Interviewer: The target is an NYN domain-containing protein: MSTNVYIDGFNLYYGVLKGTAHRWLDLEKMCQVYLPGHTINRIRYFTAKVTPTPNDPDIGNRQQVYLRALRTLPSVSIHEGHFLRHNVRMAHAYPPPNTVEVIKTEEKGSDVNLATYLLADAFRNDASRFVVVTSDSDFLAPLTLVRKELGKDVGILKPNTRPSHGLNRCSPSFTKTIRKGALTACQLPDPVVCMDGTRLSKPSTW

The starting nanobody, numbered sequentially along its chain, is: DVQLVESGGGLVQPGGSLRLSCAASESESSGGVTAWYRQGPGEQRELVAVIRGANSPEYADSVKGRFTISRDNAKNMVYLLMSNLRPEDTAVYYCNRQRSGPWGQGTQVTVSS

This is the structural model for those sequences.
């Protein structure tokens, strides 16, 4: 039975990786740990290129190093959306003033890309089982379509422990919680050797 | 679970050619990923070539122009054609779908004058 995995990159990061020593994550090993006995056909990783901020000027560089390391994993493909940054005026929680101008950074495209590839792959019978790595209930509709209309097996790997009944309404065959402790066994080597011979070191702050 | 079995290794002179085969032990959907790795004495396993469904194959810089990966879906086989072999190509060659394993026994290629 073949399995495709669809990873919501930011949901995974903020749910179980941020602030840990496990950010140099081998997505193939993670899938092997949580999906024992599965034949993994492909792993699609959905993210967006982050831009530097005053508080973290190197975040974009660290992300690009990690994405290059992931490209050495043959079953992994990377699908990037975009960030948009714009100024908006929002209501002040404690007036006066009644409004403040803030810089709003929004990710565009990665959720749409995930749902699009999930549905397209399921419609084309690319695998027998479709697993998503996310807690975002916005994916309920595409998962329900895959499970109930296309008759495909679905599973959910949650990268946090908070209760979520939203996604379970798609009637998945399983829901598992990714635990920080298990990710110790799921790390890329340091360094990773790329196909062009480049050696990629784990970011020093990771 | 599907096992991948490597074959076709041997001893060859520099400048020679070999074709390695990667056979699936069970029927498997076509269009998946297959990668060839090699490991020389005392070295880490390195990715040499990858074929991903309909995408163009990818090659390590050290083998571009000399190695060709191909797939025969009807026979459930992936091949690595190695041409213009050099002594530094001496290694155990493995095929796999994932870098993380599990790994087969591999097939030895020895390039020696």
């Amino acid at each position: 039975m073949s399995t495709n995995v669809y990873i919501d990159g930011f949901n995974l990061y903020y749910g179980v990786l941020k602030g840990t020593a496990h950010r140099w994550l081998d997505l193939e090993k993670m899938c092997q740990v949580y999906l024992p006995g599965h034949t993994i056909n492909r792993i699609r990783y959905f993210t967006a290129k982050v831009t530097p901020t005053p508080n973290d000027p190197d975040i974009g560089n660290r992300q690009q190093v990690y994405l290059r390391a992931l490209r050495t994993l043959p079953s992994v493909s990377i699908h990037e959306g975009h960030f948009l940054r714009h100024n908006v005026r929002m209501a002040h929680a404690y007036p006066p003033p009644n409004t403040v101008e803030v810089i709003k950074t929004e990710e565009k495209g990665s959720d749409v890309n995930l749902a699009t590839y999930l549905l397209a792959d399921a419609f084309r019978n690319d695998a027998s089982r479709f697993v998503v790595v996310t807690s975002d209930s916005d994916f309920l509709a595409p998962l329900t379509l895959v499970r109930k209309e296309l008759g495909k097996d679905v599973g959910i790997l949650k990268p946090n422990t908070r209760p979520s009944h939203g996604l379970n309404r798609c009637s998945p065959s399983f829901t598992k919680t990714i635990r920080k402790g298990a990710l110790t066994a799921c790390q890329l080597p340091d360094p990773v050797v790329c196909m062009d011979g480049t050696r990629l070191s784990k970011p020093s702050t990771w | 679970d599907v096992q991948l079995v490597e074959s076709g290794g041997g001893l060859v002179q520099p400048g020679g050619s070999l074709r390695l085969s990667c056979a699936a032990s069970e029927s498997e959907s076509s269009g998946g990923v297959t990668a060839w790795y090699r490991q020389g004495p005392g070295e880490q396993r390195e990715l040499v070539a990858v074929i991903r469904g309909a995408n163009s194959p990818e090659y390590a810089d050290s083998v571009k122009g000399r190695f060709t990966i191909s797939r025969d879906n009807a026979k459930n086989m992936v091949y690595l054609l190695m041409s213009n072999l050099r002594p530094e190509d001496t290694a155990v060659y493995y095929c796999n779908r994932q870098r993380s394993g599990p790994w087969g026994q591999g097939t030895q290629v020895t390039v020696s004058s």

Designer: All structures and binding changes here are computational predictions, not measurements.

Interviewer: What does Y59F+S100A do to the nanobody?

Designer: It gives a predicted gain and becomes the baseline. In CDR3, A100 gives up serine's hydrogen bond to target D26, but keeps its backbone bond to target E28 and now rests against that residue as well as target K29. In CDR2, position 59 grazes target M195 either way. This pair alone cannot show which edit matters.

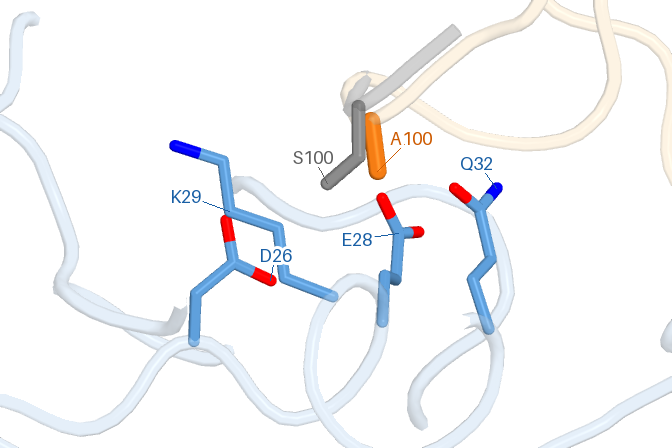
S100A beside target D26, E28, K29 and Q32, with the old side chain gray, the new one orange and target residues blue. Dashes in these pictures mark polar contacts in a single prediction; the text goes by what most predictions agree on, which may be fewer bonds.

Interviewer: How does G53A fare?

Designer: It ranks far worse. This CDR2 glycine has no steady contact with the target, yet with alanine the nanobody cannot be placed reliably. Perhaps the loop needs a backbone shape that only glycine adopts easily.

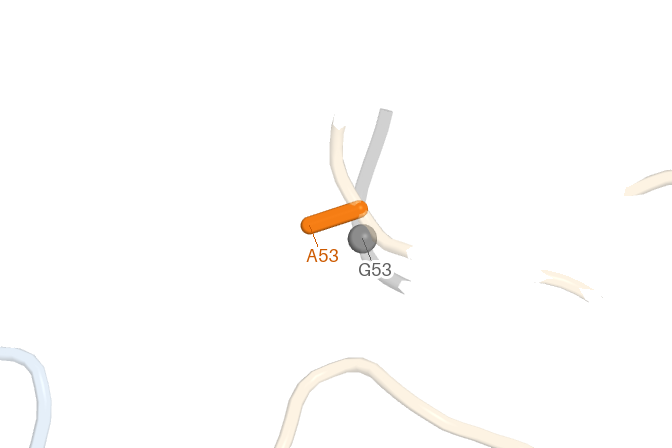
G53A laid onto the earlier design's pose, with no target residue near enough to draw.

Interviewer: And G53A+Q98T?

Designer: Predicted binding is much weaker. A53 only brushes target R42. In CDR3, Q98 lies against target E28, I40 and S75 and hydrogen-bonds to Q32 and S75, while the shorter threonine keeps just the E28 contact and the Q32 bond. Either edit could contribute.

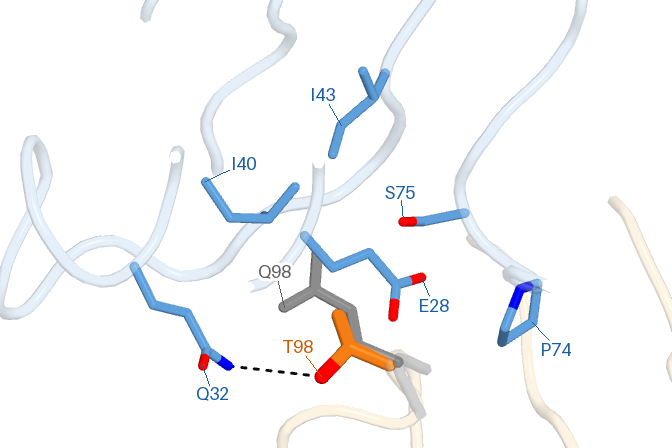
Q98T among target E28, Q32, I40, I43, P74 and S75.

Interviewer: What about E28I, at the nanobody's own position 28?

Designer: It is predicted to improve binding and joins the baseline. This CDR1 glutamate has no stable partner, whereas isoleucine lightly touches target N41, and binder G31 gains a backbone hydrogen bond to target R42. The benefit may come from how the loop settles more than from isoleucine's own contact.

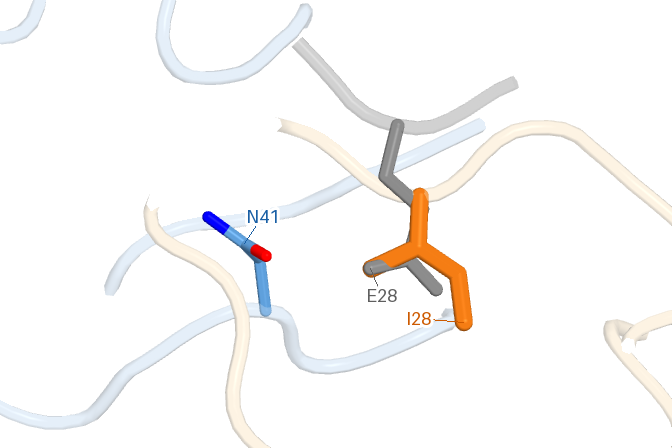
Binder E28I near target N41.

Interviewer: What happens with V33P+G53A?

Designer: A large predicted loss. In CDR1, V33 sits against target P74 and S75, but the variant has no dependable bound arrangement. Proline could distort the backbone, though G53A is damaging without it.

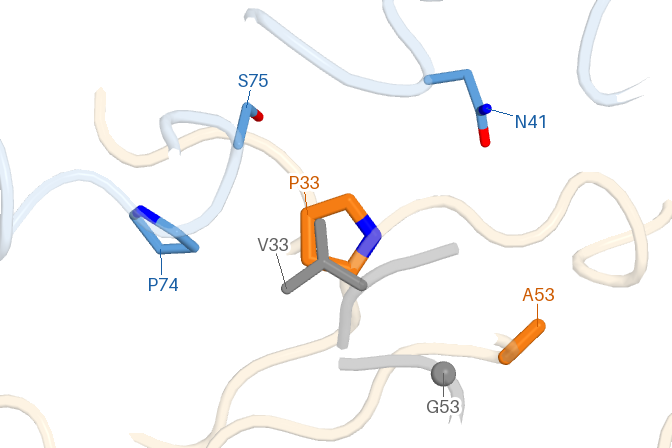
V33P+G53A with target N41, P74 and S75.

Interviewer: How about Q98T+R99S?

Designer: It ranks worse. T98 retains only its contact with target E28. Next door in CDR3, S99 keeps the backbone bond to target E28 and adds a side-chain bond, but loses arginine's contacts with target L73 and P189. Binder Y37 also leaves target P74, and binder A100 loses its backbone bond.

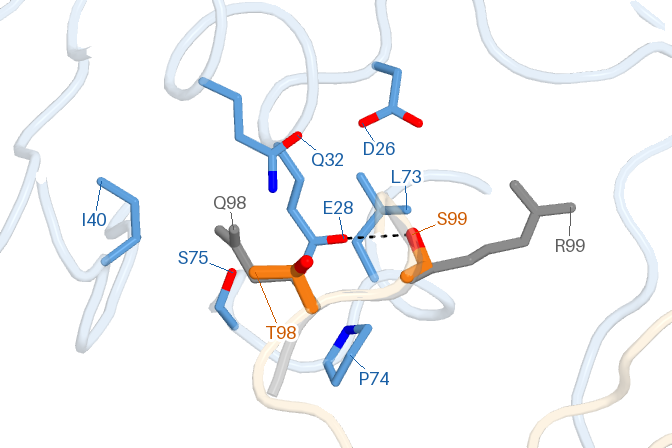
Q98T+R99S with target D26, E28, Q32, I40, L73, P74 and S75.

Interviewer: And R99S alone?

Designer: It is predicted to impair binding greatly. Serine again trades target L73 and P189 for a hydrogen bond to target E28. The same losses at binder Y37 and A100 follow, and binder Q98 parts from target I40. Arginine's long hydrocarbon stem probably braces CDR3 against those nonpolar residues, which serine is too short to do.

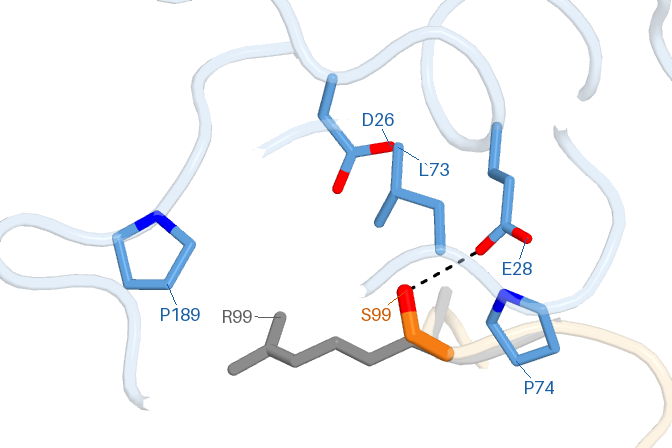
R99S with target D26, E28, L73, P74 and P189.

Interviewer: What comes of G31V+G53A?

Designer: Much weaker predicted binding. No trustworthy placement emerges, so the fate of binder G31's backbone bond to target R42 is unknown. With G53A present, valine's own effect cannot be separated.

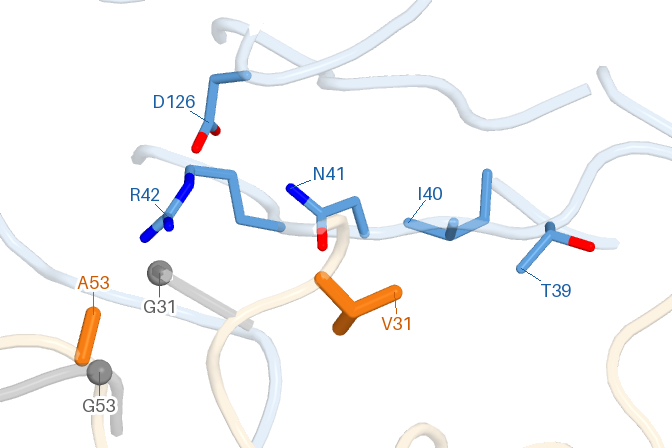
G31V+G53A laid onto the earlier design's pose, near target T39, I40, N41, R42 and D126.

Interviewer: What about A54G+R99S?

Designer: That is a predicted loss. Position 54 in CDR2 makes no lasting contact before or after, and S99 again lacks target L73 and P189. Binder D1 picks up target G37, but binder Y37 and A100 lose target P74 and E28, respectively. The contacts do not explain why both pairs containing R99S suffer less than R99S alone.

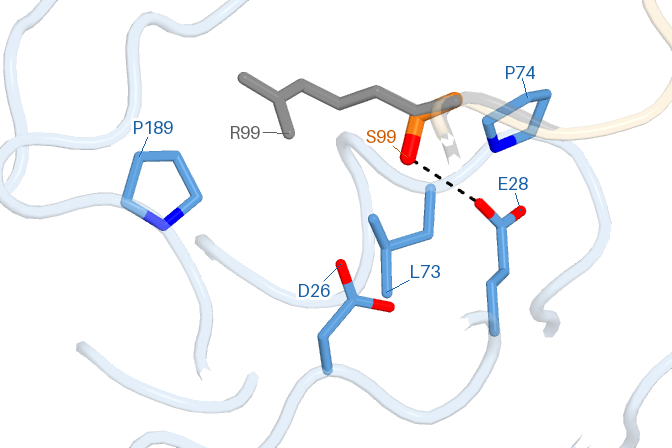
R99S beside target D26, E28, L73, P74 and P189.

Interviewer: How does F59L+G101Q compare?

Designer: It ranks far below the baseline. F59 only skims target M195, while G101 in CDR3 bonds through its backbone to target Q32. The variant's position on the target is uncertain. A side chain at 101 might crowd or reshape the loop, but neither edit is isolated.

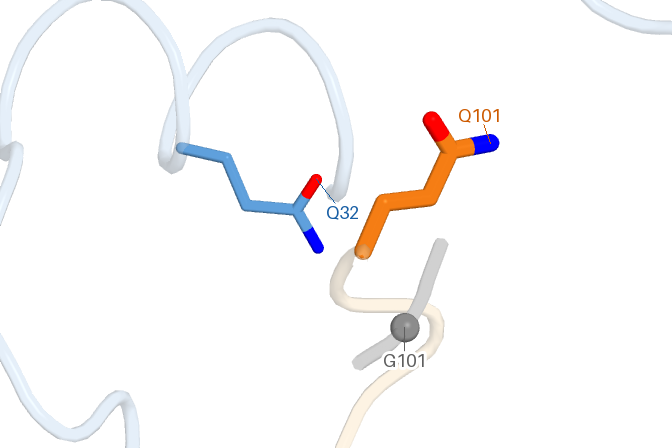
G101Q beside target Q32.

Interviewer: What does G53A do alone, now that the baseline carries E28I?

Designer: It again brings a large predicted loss. Glycine still has no steady partner, and alanine still leaves the complex unresolved. That fits a role in loop shape which E28I does not replace.

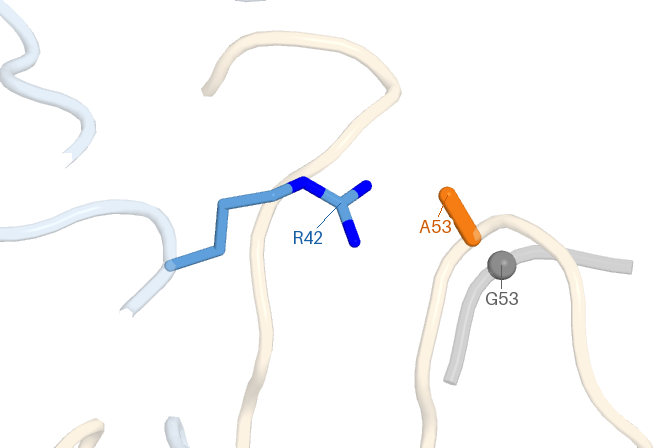
G53A near target R42.

Interviewer: And F59Y, restoring the original tyrosine?

Designer: Predicted binding is essentially unchanged, and the baseline keeps F59. Either ring just grazes target M195, although binder V2 loses its backbone bond to target T39 in this variant. The hydroxyl seems to matter little, suggesting that S100A accounts for the earlier gain.

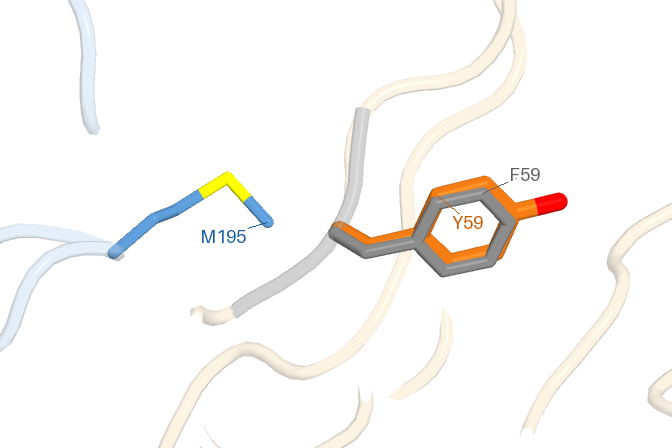
F59Y beside target M195.

Interviewer: What does R99L do?

Designer: It is predicted to weaken binding sharply. Arginine contacts target E28, L73 and P189, whereas leucine yields no reliable complex. Being nonpolar is apparently not enough. Arginine's reach may matter, as may its positive charge near the acidic target D26 and E28.

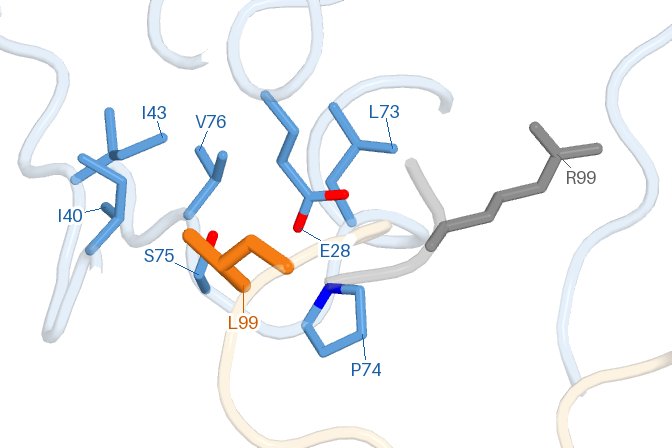
R99L laid onto the earlier design's pose, with target E28, I40, I43, L73, P74, S75 and V76.

Interviewer: How does Q98T fare by itself?

Designer: It ranks worse. Threonine stays against target E28 but loses target I40 and the hydrogen bonds to Q32 and S75. Binder S29 and V33 also lose target N41 and S75, respectively. Binder D1 gains a hydrogen bond to target T39, and binder R99 gains a salt bridge with target D26 while nearing the like-charged K29. These additions apparently cannot replace glutamine's long polar reach.

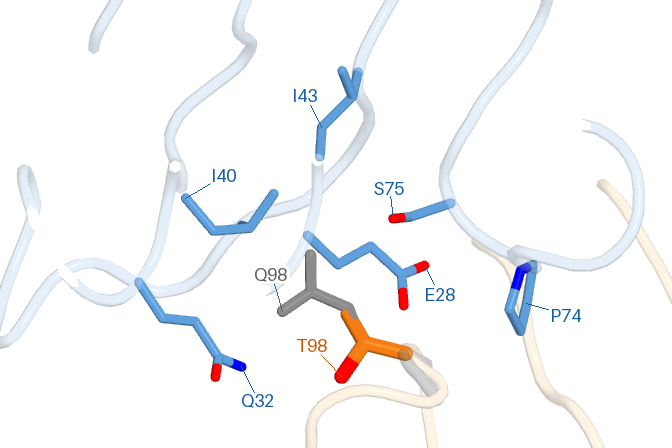
Q98T with target E28, Q32, I40, I43, P74 and S75.

Interviewer: What about Q98Y+A100L?

Designer: The predicted loss is large. Y98 keeps target E28 and I40 and bonds to the I40 backbone, but gives up the bonds to target Q32 and S75. L100 loses alanine's hold on target E28 and K29 and merely brushes D26. Binder R99 gains a salt bridge to target D26, while binder V2 and Y37 lose target T39 and P74. Extra bulk from either edit may push CDR3 off the target's helix.

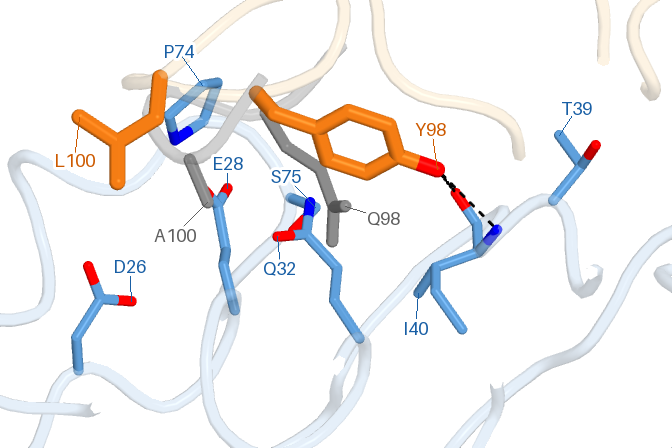
Q98Y+A100L with target D26, E28, Q32, T39, I40, P74 and S75.

Interviewer: And V33E?

Designer: Predicted binding is far weaker. Valine nestles against target P74 and S75, and with glutamate no convincing placement remains. Burying a charge against proline's nonpolar ring is a plausible cause.

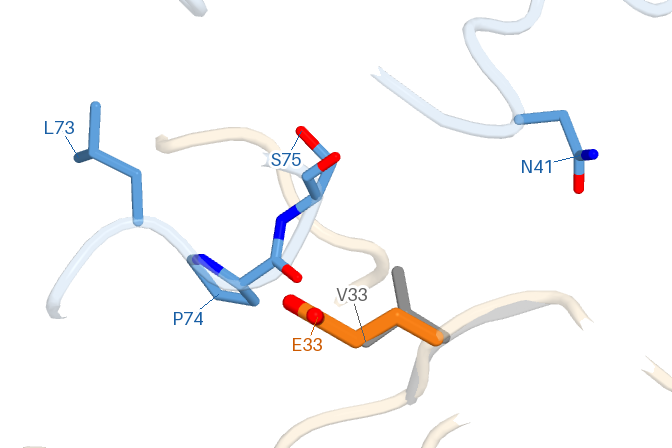
V33E laid onto the earlier design's pose, near target N41, L73, P74 and S75.

Interviewer: Which design ranks best overall?

Designer: The nanobody carrying E28I+Y59F+S100A, which ranks far better than the start and has a confidently predicted interface: DVQLVESGGGLVQPGGSLRLSCAASESISSGGVTAWYRQGPGEQRELVAVIRGANSPEFADSVKGRFTISRDNAKNMVYLLMSNLRPEDTAVYYCNRQRAGPWGQGTQVTVSS

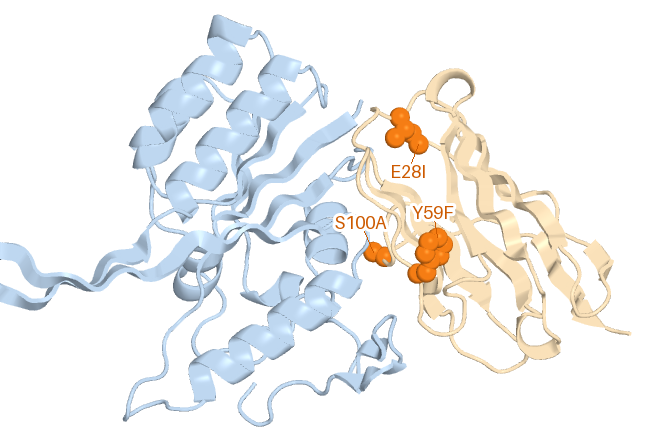
The whole final complex, with the target pale blue, the binder pale orange and side chains that differ from the start as orange spheres.

Interviewer: So what does this target want from a binder?

Designer: The predictions favor a CDR3 whose backbone at 99 to 101 bonds to E28 and Q32 on the target's helix. They favor glutamine at 98, bridging target Q32 and S75, arginine at 99, reaching target L73 and P189, and probably a small alanine at 100.

Around that core, they favor nonpolar valine at binder 33 against target P74, isoleucine over glutamate at binder 28, and glycine at binder 53, while either phenylalanine or tyrosine serves at 59. Binder L47, E58, A60 and D61 meet target M195 in the model, though no variant tests them.

The edits to avoid, on these predictions, are shortening binder 98 or 99, placing a negative charge at 33, enlarging 98 and 100 together, and adding even a methyl group at 53.